User: What is this target, and where does the nanobody sit on it?

Target sequence: MKSNMPGYGQFPVKDELQRPVAGVWRPVLQSVVRALACGDYQLIGEIDSVEPISDTVAAHIRGNIDSYGATLVELPDQTWETSCTMWRGGQSWLALVDLWTAEEGRSDLCLEVDICETDVGFRFEIHMVYTP

Starting nanobody: DVQLQESGGGLVQAGGSLRLSCAASGSTLSNYYTGWWRQAPGKEREFVARISFSGSTELADSVKGRFTISIDSAENTLALQMNRLKPEDTAVYYCFAFGRGLYWGQGTQVTVSS

Backbone model:
Amino acid sequence: MKSNMPGYGQFPVKDELQRPVAGVWRPVLQSVVRALACGDYQLIGEIDSVEPISDTVAAHIRGNIDSYGATLVELPDQTWETSCTMWRGGQSWLALVDLWTAEEGRSDLCLEVDICETDVGFRFEIHMVYTP
Amino acid sequence: DVQLQESGGGLVQAGGSLRLSCAASGSTLSNYYTGWWRQAPGKEREFVARISFSGSTELADSVKGRFTISIDSAENTLALQMNRLKPEDTAVYYCFAFGRGLYWGQGTQVTVSS
């Protein structure tokens, strides 16, 4: 079982281990990828808790997806078996979310997201879409 | 799996410089999200610097303008150049590689005397 890391739980953990994506983060990440899959690289203001994506970053994301040459789709549940997070100290985590395409299923594309805990929840900053 | 080994730590006066190196074996560092953490006595580990898959870098606010992170792909090493060191930079510094697992080096001690 590839996802036999200590339980992902609803809430994130602060330690030095690689962890699954916390349950509380998954709906937001699904919404982000749904927007990207529809060609909305600037993100609609409907995604609460997600920082605006700058024109520069949006252009890079678009370019990386176009250059990859496949059709991005919404995240299936299977993505959570391979997507992972690490705690960055303090109230911050890095999430690497495996993206999926119509042509391949799980692709080499990865969504890089910085996540910060706030007094009222979490704030998400989309860093990049990239192939490792 | 990747194995990581830090070097370059030591004792330095405030205002001085050190360059840490992290040699990787078993896998190519450019296939990983890589960086440095540090842990001061009695404190939790904290983020210092990272390099994303695209080569873009991020540094913690406390070290911006003083530290620089880089990868030498040919030598498969990650480096942290630390300038204008302060006593609060005293810590054990760990390199990490993240992607298909999270791997840590053993750590190298940096001590900055006032």

Advisor: The target is a DUF7668 domain-containing protein from Nocardia. The site lies mostly on strands, where the target's hydrophobic M86, L94 and L96 are accompanied by charged R88 and E112, with a loop contributing E16, L17 and Q18. The binder's CDR3 covers the hydrophobic patch, supported by CDR1, CDR2 and the framework. Every structure and binding outcome here is computed rather than measured.

User: Taking the starting design as the baseline, would S54Y in CDR2 bind better or worse?

Advisor: Neither; predicted binding is about the same. Serine has no steady contact, while tyrosine rests against target M128. Binder R45 also loses its salt bridge to target E16, which may offset the gain. The baseline stays.

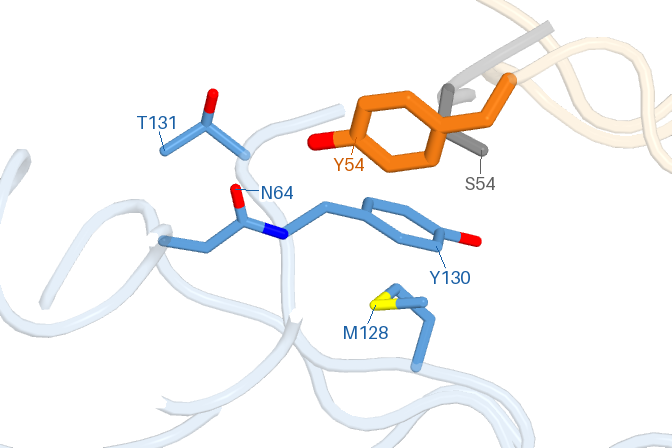
S54Y, with the old side chain gray, the new one orange, and target N64, M128, Y130 and T131 blue. In every panel, a dashed line is a polar contact in that particular model; the text counts only contacts that most of the models share.

User: True or false: R50P in CDR2 changes binding very little.

Advisor: False; predicted binding deteriorates sharply, so R50 stays. Arginine forms a salt bridge with target E112 and a hydrogen bond to target H127. The variant cannot be placed reliably, but proline can supply neither interaction and may also distort the backbone.

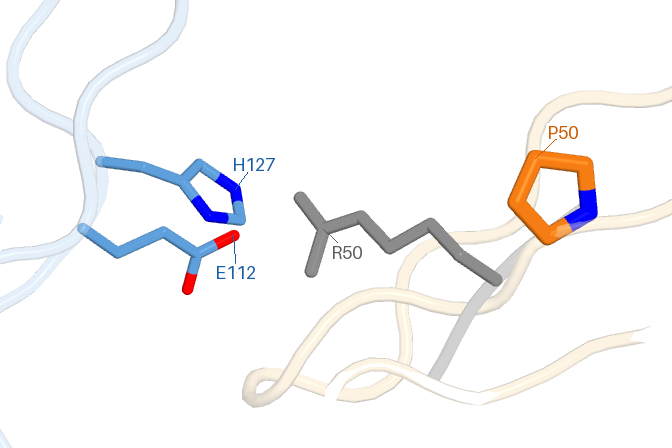
R50P beside target E112 and H127.

User: Should F96Y in CDR3 go into the affinity-maturation round?

Advisor: No; it is predicted to undermine binding. Phenylalanine lies against target M86, and the variant has no dependable binding geometry. Tyrosine adds only a hydroxyl, which may be costly to bury beside methionine without a hydrogen-bond partner.

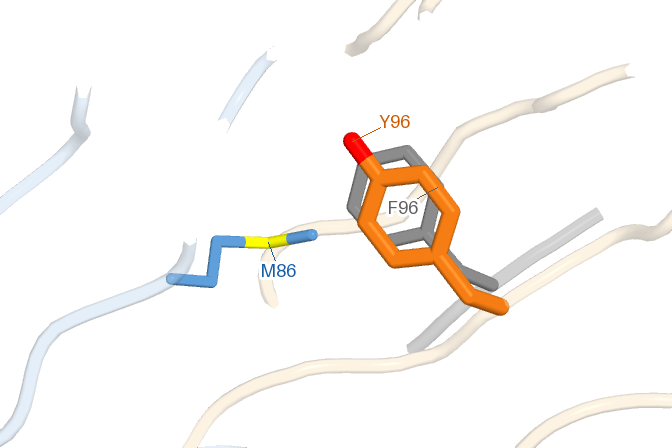
F96Y beside target M86.

User: How does F98L in CDR3 alter recognition of the target?

Advisor: Modelled recognition worsens greatly, and F98 stays. Its ring spans target Q18, C84, T85, M86, L94 and L96. Leucine's contacts are uncertain, but it is probably too small to cover that surface.

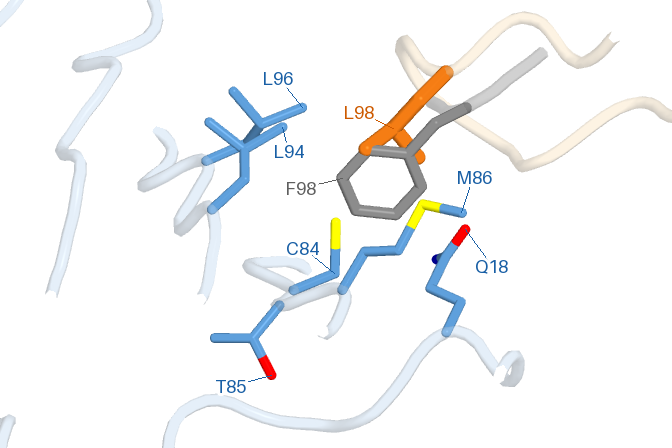
F98L among target Q18, C84, T85, M86, L94 and L96.

User: Sort L102F in CDR3 into a bin: stronger binder, weaker binder or no change.

Advisor: A much weaker binder, by prediction, so L102 remains. Leucine nestles against target L17, Q18 and M86, and its backbone hydrogen-bonds to Q18. No trustworthy complex emerges with phenylalanine, suggesting that shape matters here as well as hydrophobicity.

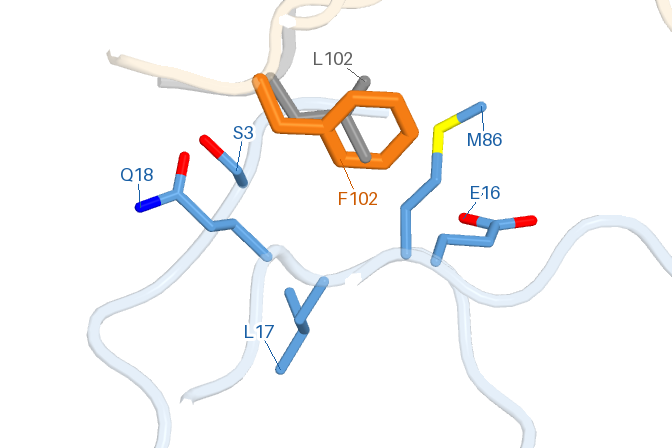
L102F near target L17, Q18 and M86.

User: Would F98M bind better or worse than the baseline?

Advisor: Far worse in the prediction, so it is dropped. The variant's placement is unresolved. Methionine is hydrophobic, but like leucine it lacks the broad, flat ring that seems to suit the patch around target M86, L94 and L96.

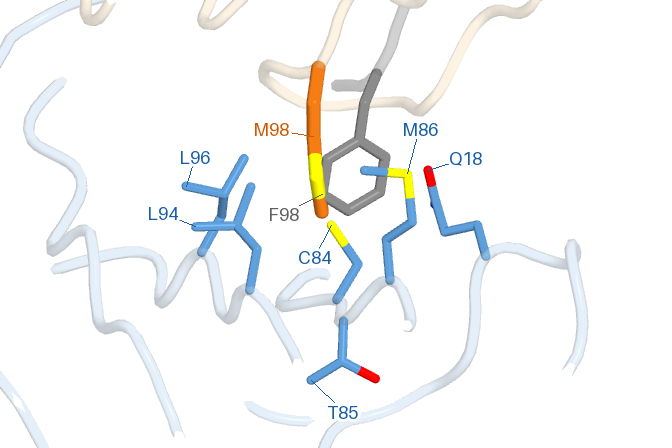
F98M among target Q18, C84, T85, M86, L94 and L96.

User: True or false: G99Y in CDR3 makes little difference.

Advisor: False; predicted binding improves, and G99Y joins the baseline. Glycine only grazes target Q18, C84 and L96, whereas tyrosine packs against target C110 and P132. That added surface apparently outweighs losses elsewhere: binder R45 gives up its salt bridge to target E16, and target Q18 loses its packing with binder F98 and its hydrogen bond to the backbone of binder L102.

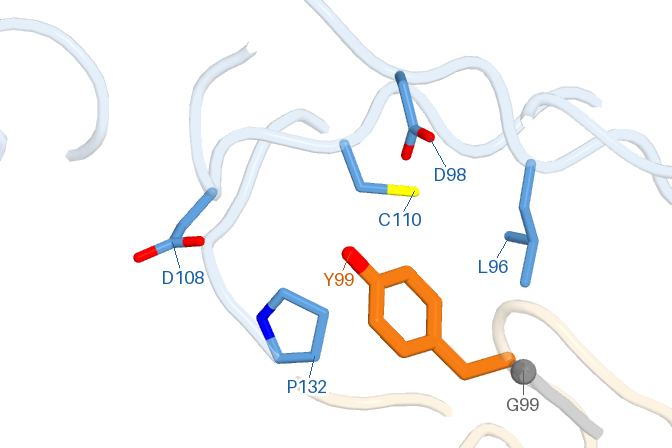
G99Y near target L96, C110 and P132.

User: Should F96L be carried forward?

Advisor: Yes; it is predicted to boost binding and enters the baseline. Leucine touches target M86, as phenylalanine does. Binder F98 regains target Q18, and framework E44 takes over from framework W37 against target W87. A smaller nonpolar residue may let its neighbours settle more favorably.

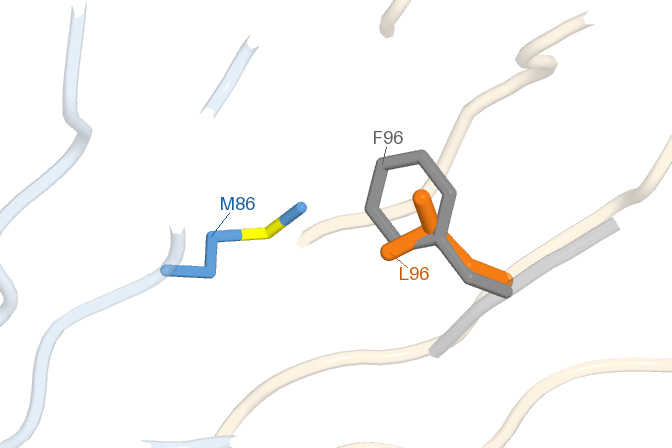
F96L beside target M86.

User: How does S54Y alter recognition on this F96L/G99Y baseline?

Advisor: Predicted recognition improves, so the substitution is kept. Serine here touches target Y130; tyrosine instead meets target M128, while binder F98 slips off target Q18. The same M128 contact brings no net gain in the first step, so its value seems to depend on the CDR3 changes, though the contacts do not show how.

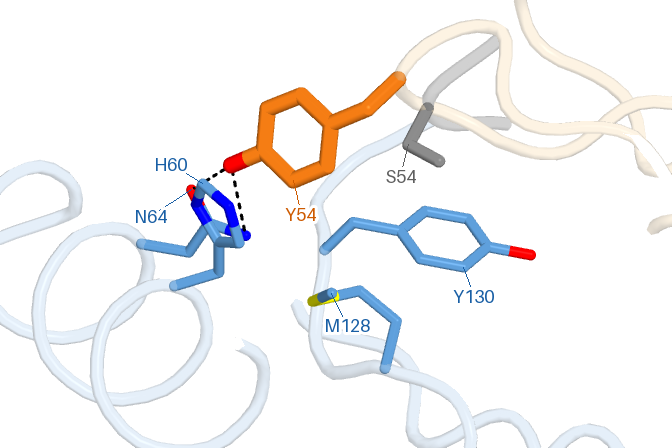
S54Y near target H60, N64, M128 and Y130.

User: Which bin does F98L fall into now: stronger, weaker or no change?

Advisor: Much weaker, as modelled, and the baseline holds. Even without target Q18, phenylalanine covers target C84, T85, M86, L94 and L96. The leucine variant finds no convincing fit, so the accumulated gains do not appear to make the ring dispensable.

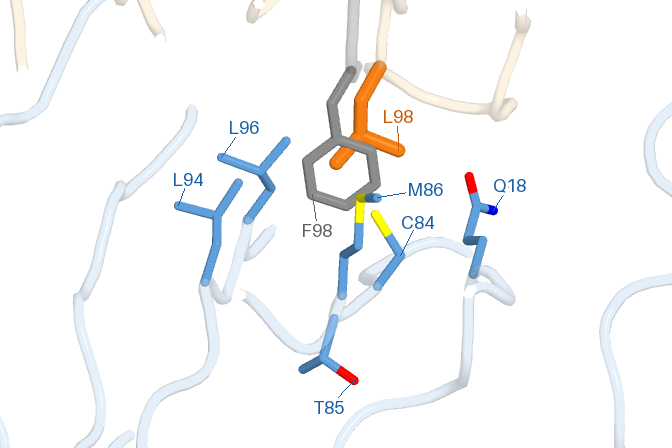
F98L with target Q18, C84, T85, M86, L94 and L96.

User: Would R100A in CDR3 bind better or worse?

Advisor: It is expected to bind far worse, so R100 stays. Although close to the positive target R106, this arginine forms a salt bridge with target D98 and a hydrogen bond to the backbone of target S107. The variant's position is uncertain, but removing any repulsion seemingly cannot repay the loss of those bonds.

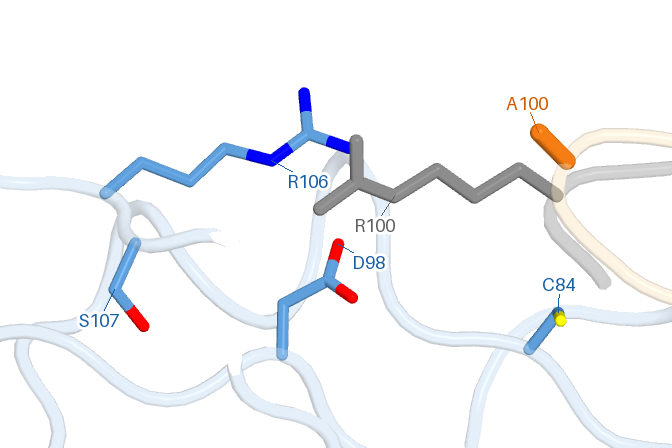
R100A near target D98, R106 and S107.

User: True or false: L102S leaves binding nearly unchanged.

Advisor: False; computed binding falls steeply, and L102 is retained. The variant yields no reliable arrangement, and small, polar serine is unlikely to replace leucine's packing against target L17, Q18 and M86. Together with L102F, this suggests a preference for a medium-sized aliphatic side chain.

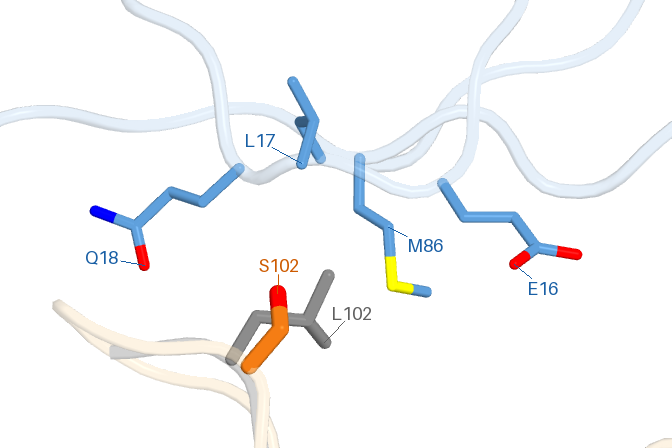
L102S near target E16, L17, Q18 and M86.

User: Should R100N go into the maturation round?

Advisor: No; it is predicted to undermine binding severely. Its contacts cannot be assigned with confidence. Asparagine can hydrogen-bond, but like alanine it lacks the reach and positive charge that arginine offers target D98, which may explain both results.

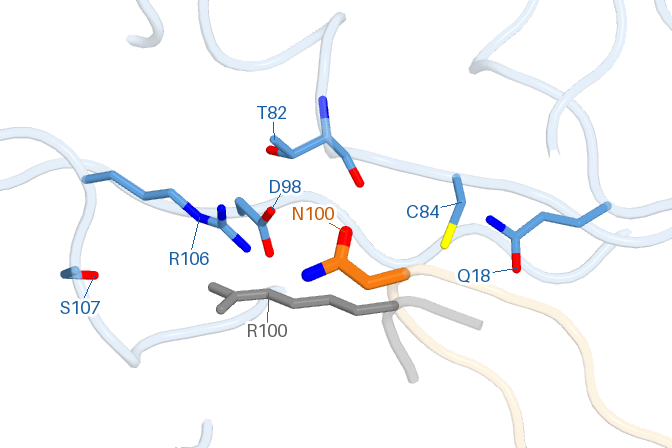
R100N near target D98, R106 and S107.

User: How does R50H alter recognition?

Advisor: Recognition is predicted to worsen, so arginine stays. In this baseline, binder R50 has no steady salt bridge and sits near the like-charged target R88. Histidine packs against that residue, which might look helpful. However, binder W37 loses its hydrogen bond to the target R88 backbone and replaces binder E44 against target W87. The cost may lie in that framework rearrangement.

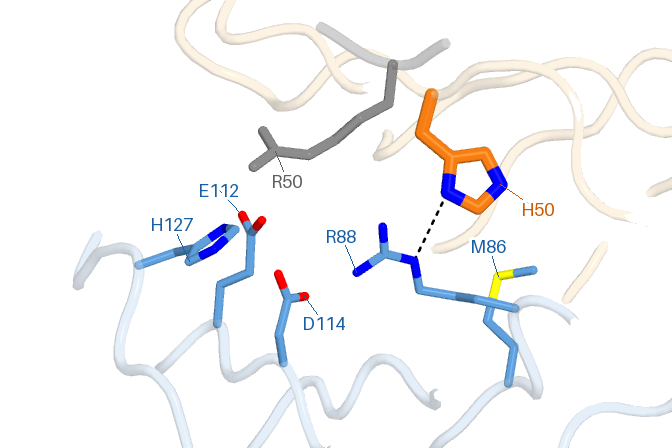
R50H near target R88, E112 and H127.

User: Sort L96Y: stronger, weaker or no change?

Advisor: A far weaker binder in the prediction, so L96 remains. Both side chains touch target M86, but binder W37 loses both that residue and its bond to the target R88 backbone, replacing binder E44 at target W87. A new hydrogen bond from binder Y33 to target E112 does not compensate. As with F96Y, tyrosine seems too bulky or polar here.

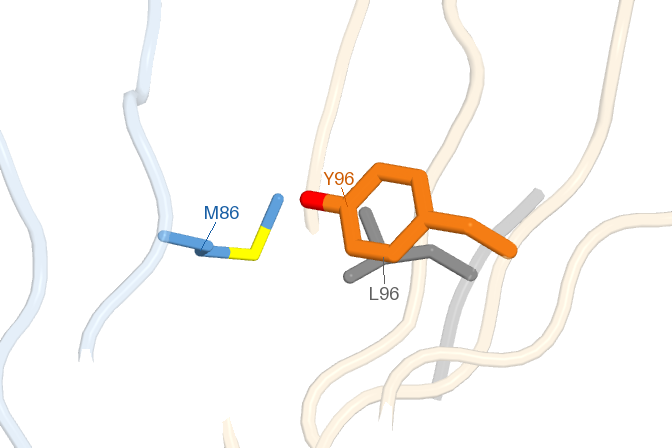
L96Y beside target M86.

User: Would E58D in CDR2 bind better or worse than the baseline?

Advisor: Far worse, as computed, and it is left out. Both acids form a salt bridge with target R88 and lie near the negative target D114. Binder F98 regains target Q18, but binder W37 loses its bond to the target R88 backbone. The shorter acid may strain the local geometry, although these changes hardly explain so large a drop.

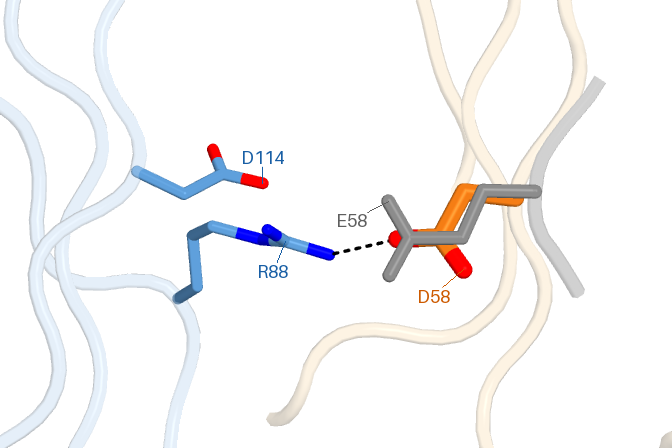
E58D beside target R88 and D114.

User: True or false: S52M in CDR2 changes binding very little.

Advisor: False; modelled binding improves, and S52M joins the baseline. Serine has no steady contact and methionine only brushes target H127, so the benefit is probably indirect. Binder Y33 gains packing against target M86 and a hydrogen bond to target R88, while binder F53 meets target E112. In exchange, binder W37 and Y99 stop packing against target R88 and C110, respectively, and binder R100 loses its bond to the target S107 backbone.

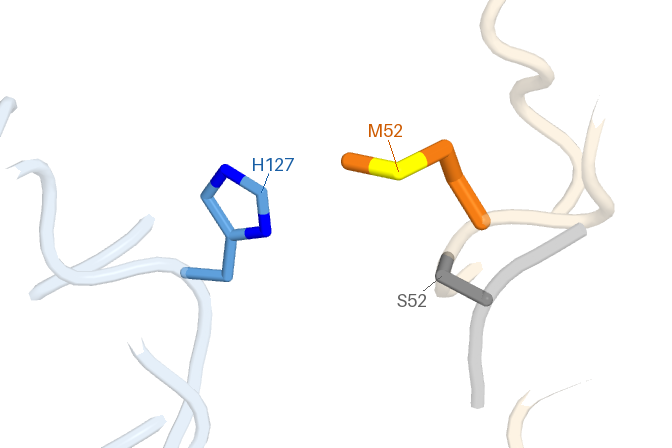
S52M beside target H127.

User: With M52 in place, should F98L be carried forward?

Advisor: No; it is predicted to weaken binding greatly. Leucine keeps target M86 and L96 but gives up target Q18, C84, T85 and L94. Binder Y33 and W104 also lose packing against target M86 and E16, respectively, and binder W37 loses its bond to the target R88 backbone. New hydrogen bonds from binder F47 and R100 to the target backbone apparently cannot make up for the missing ring.

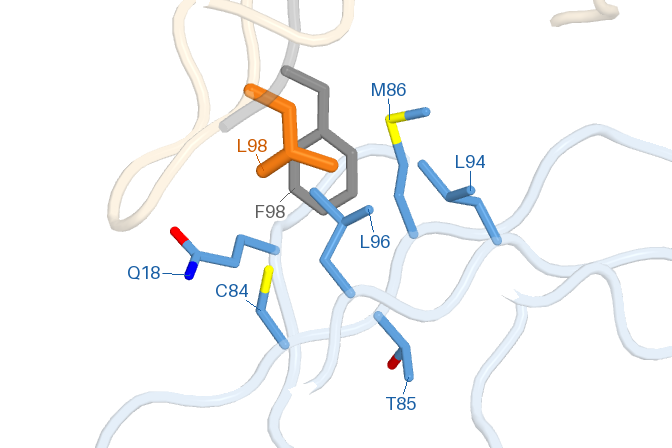
F98L amid target Q18, C84, T85, M86, L94 and L96.

User: Which design is best overall?

Advisor: S52M/S54Y/F96L/G99Y, which is predicted to bind far better than the start and has a confidently modelled interface.

Final sequence: DVQLQESGGGLVQAGGSLRLSCAASGSTLSNYYTGWWRQAPGKEREFVARIMFYGSTELADSVKGRFTISIDSAENTLALQMNRLKPEDTAVYYCLAFYRGLYWGQGTQVTVSS

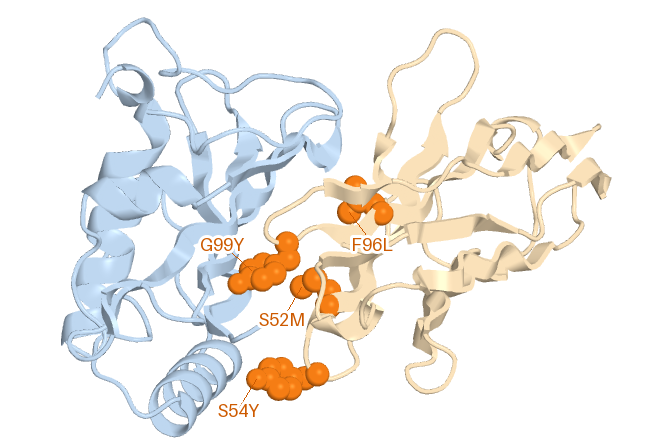
The whole final complex, with the target pale blue, the binder pale orange and the side chains that differ from the start as orange spheres.

User: What does this target want from a binder?

Advisor: The predictions favor a closely fitted hydrophobic CDR3 around target M86: an aromatic ring at binder F98, flanked by leucines at 96 and 102. They also favor larger side chains around that core. In the final design, binder Y99 meets target P132, while binder Y54 lies against target H60 and M128 and hydrogen-bonds to target N64, though it helps only after the CDR3 changes. Binder M52 seems to act through its neighbours.

Long charged side chains are favored too, with binder R50, E58 and R100 pairing with target E112, R88 and D98, respectively. The hydrogen bond from framework W37 to the target R88 backbone looks worth preserving, since several variants with weaker predicted binding lose it.

The predictions argue against leucine or methionine at binder position 98, tyrosine at 96, phenylalanine or serine at 102, and replacing the arginine at 50 or 100. Even shortening E58 while keeping its charge is disfavored.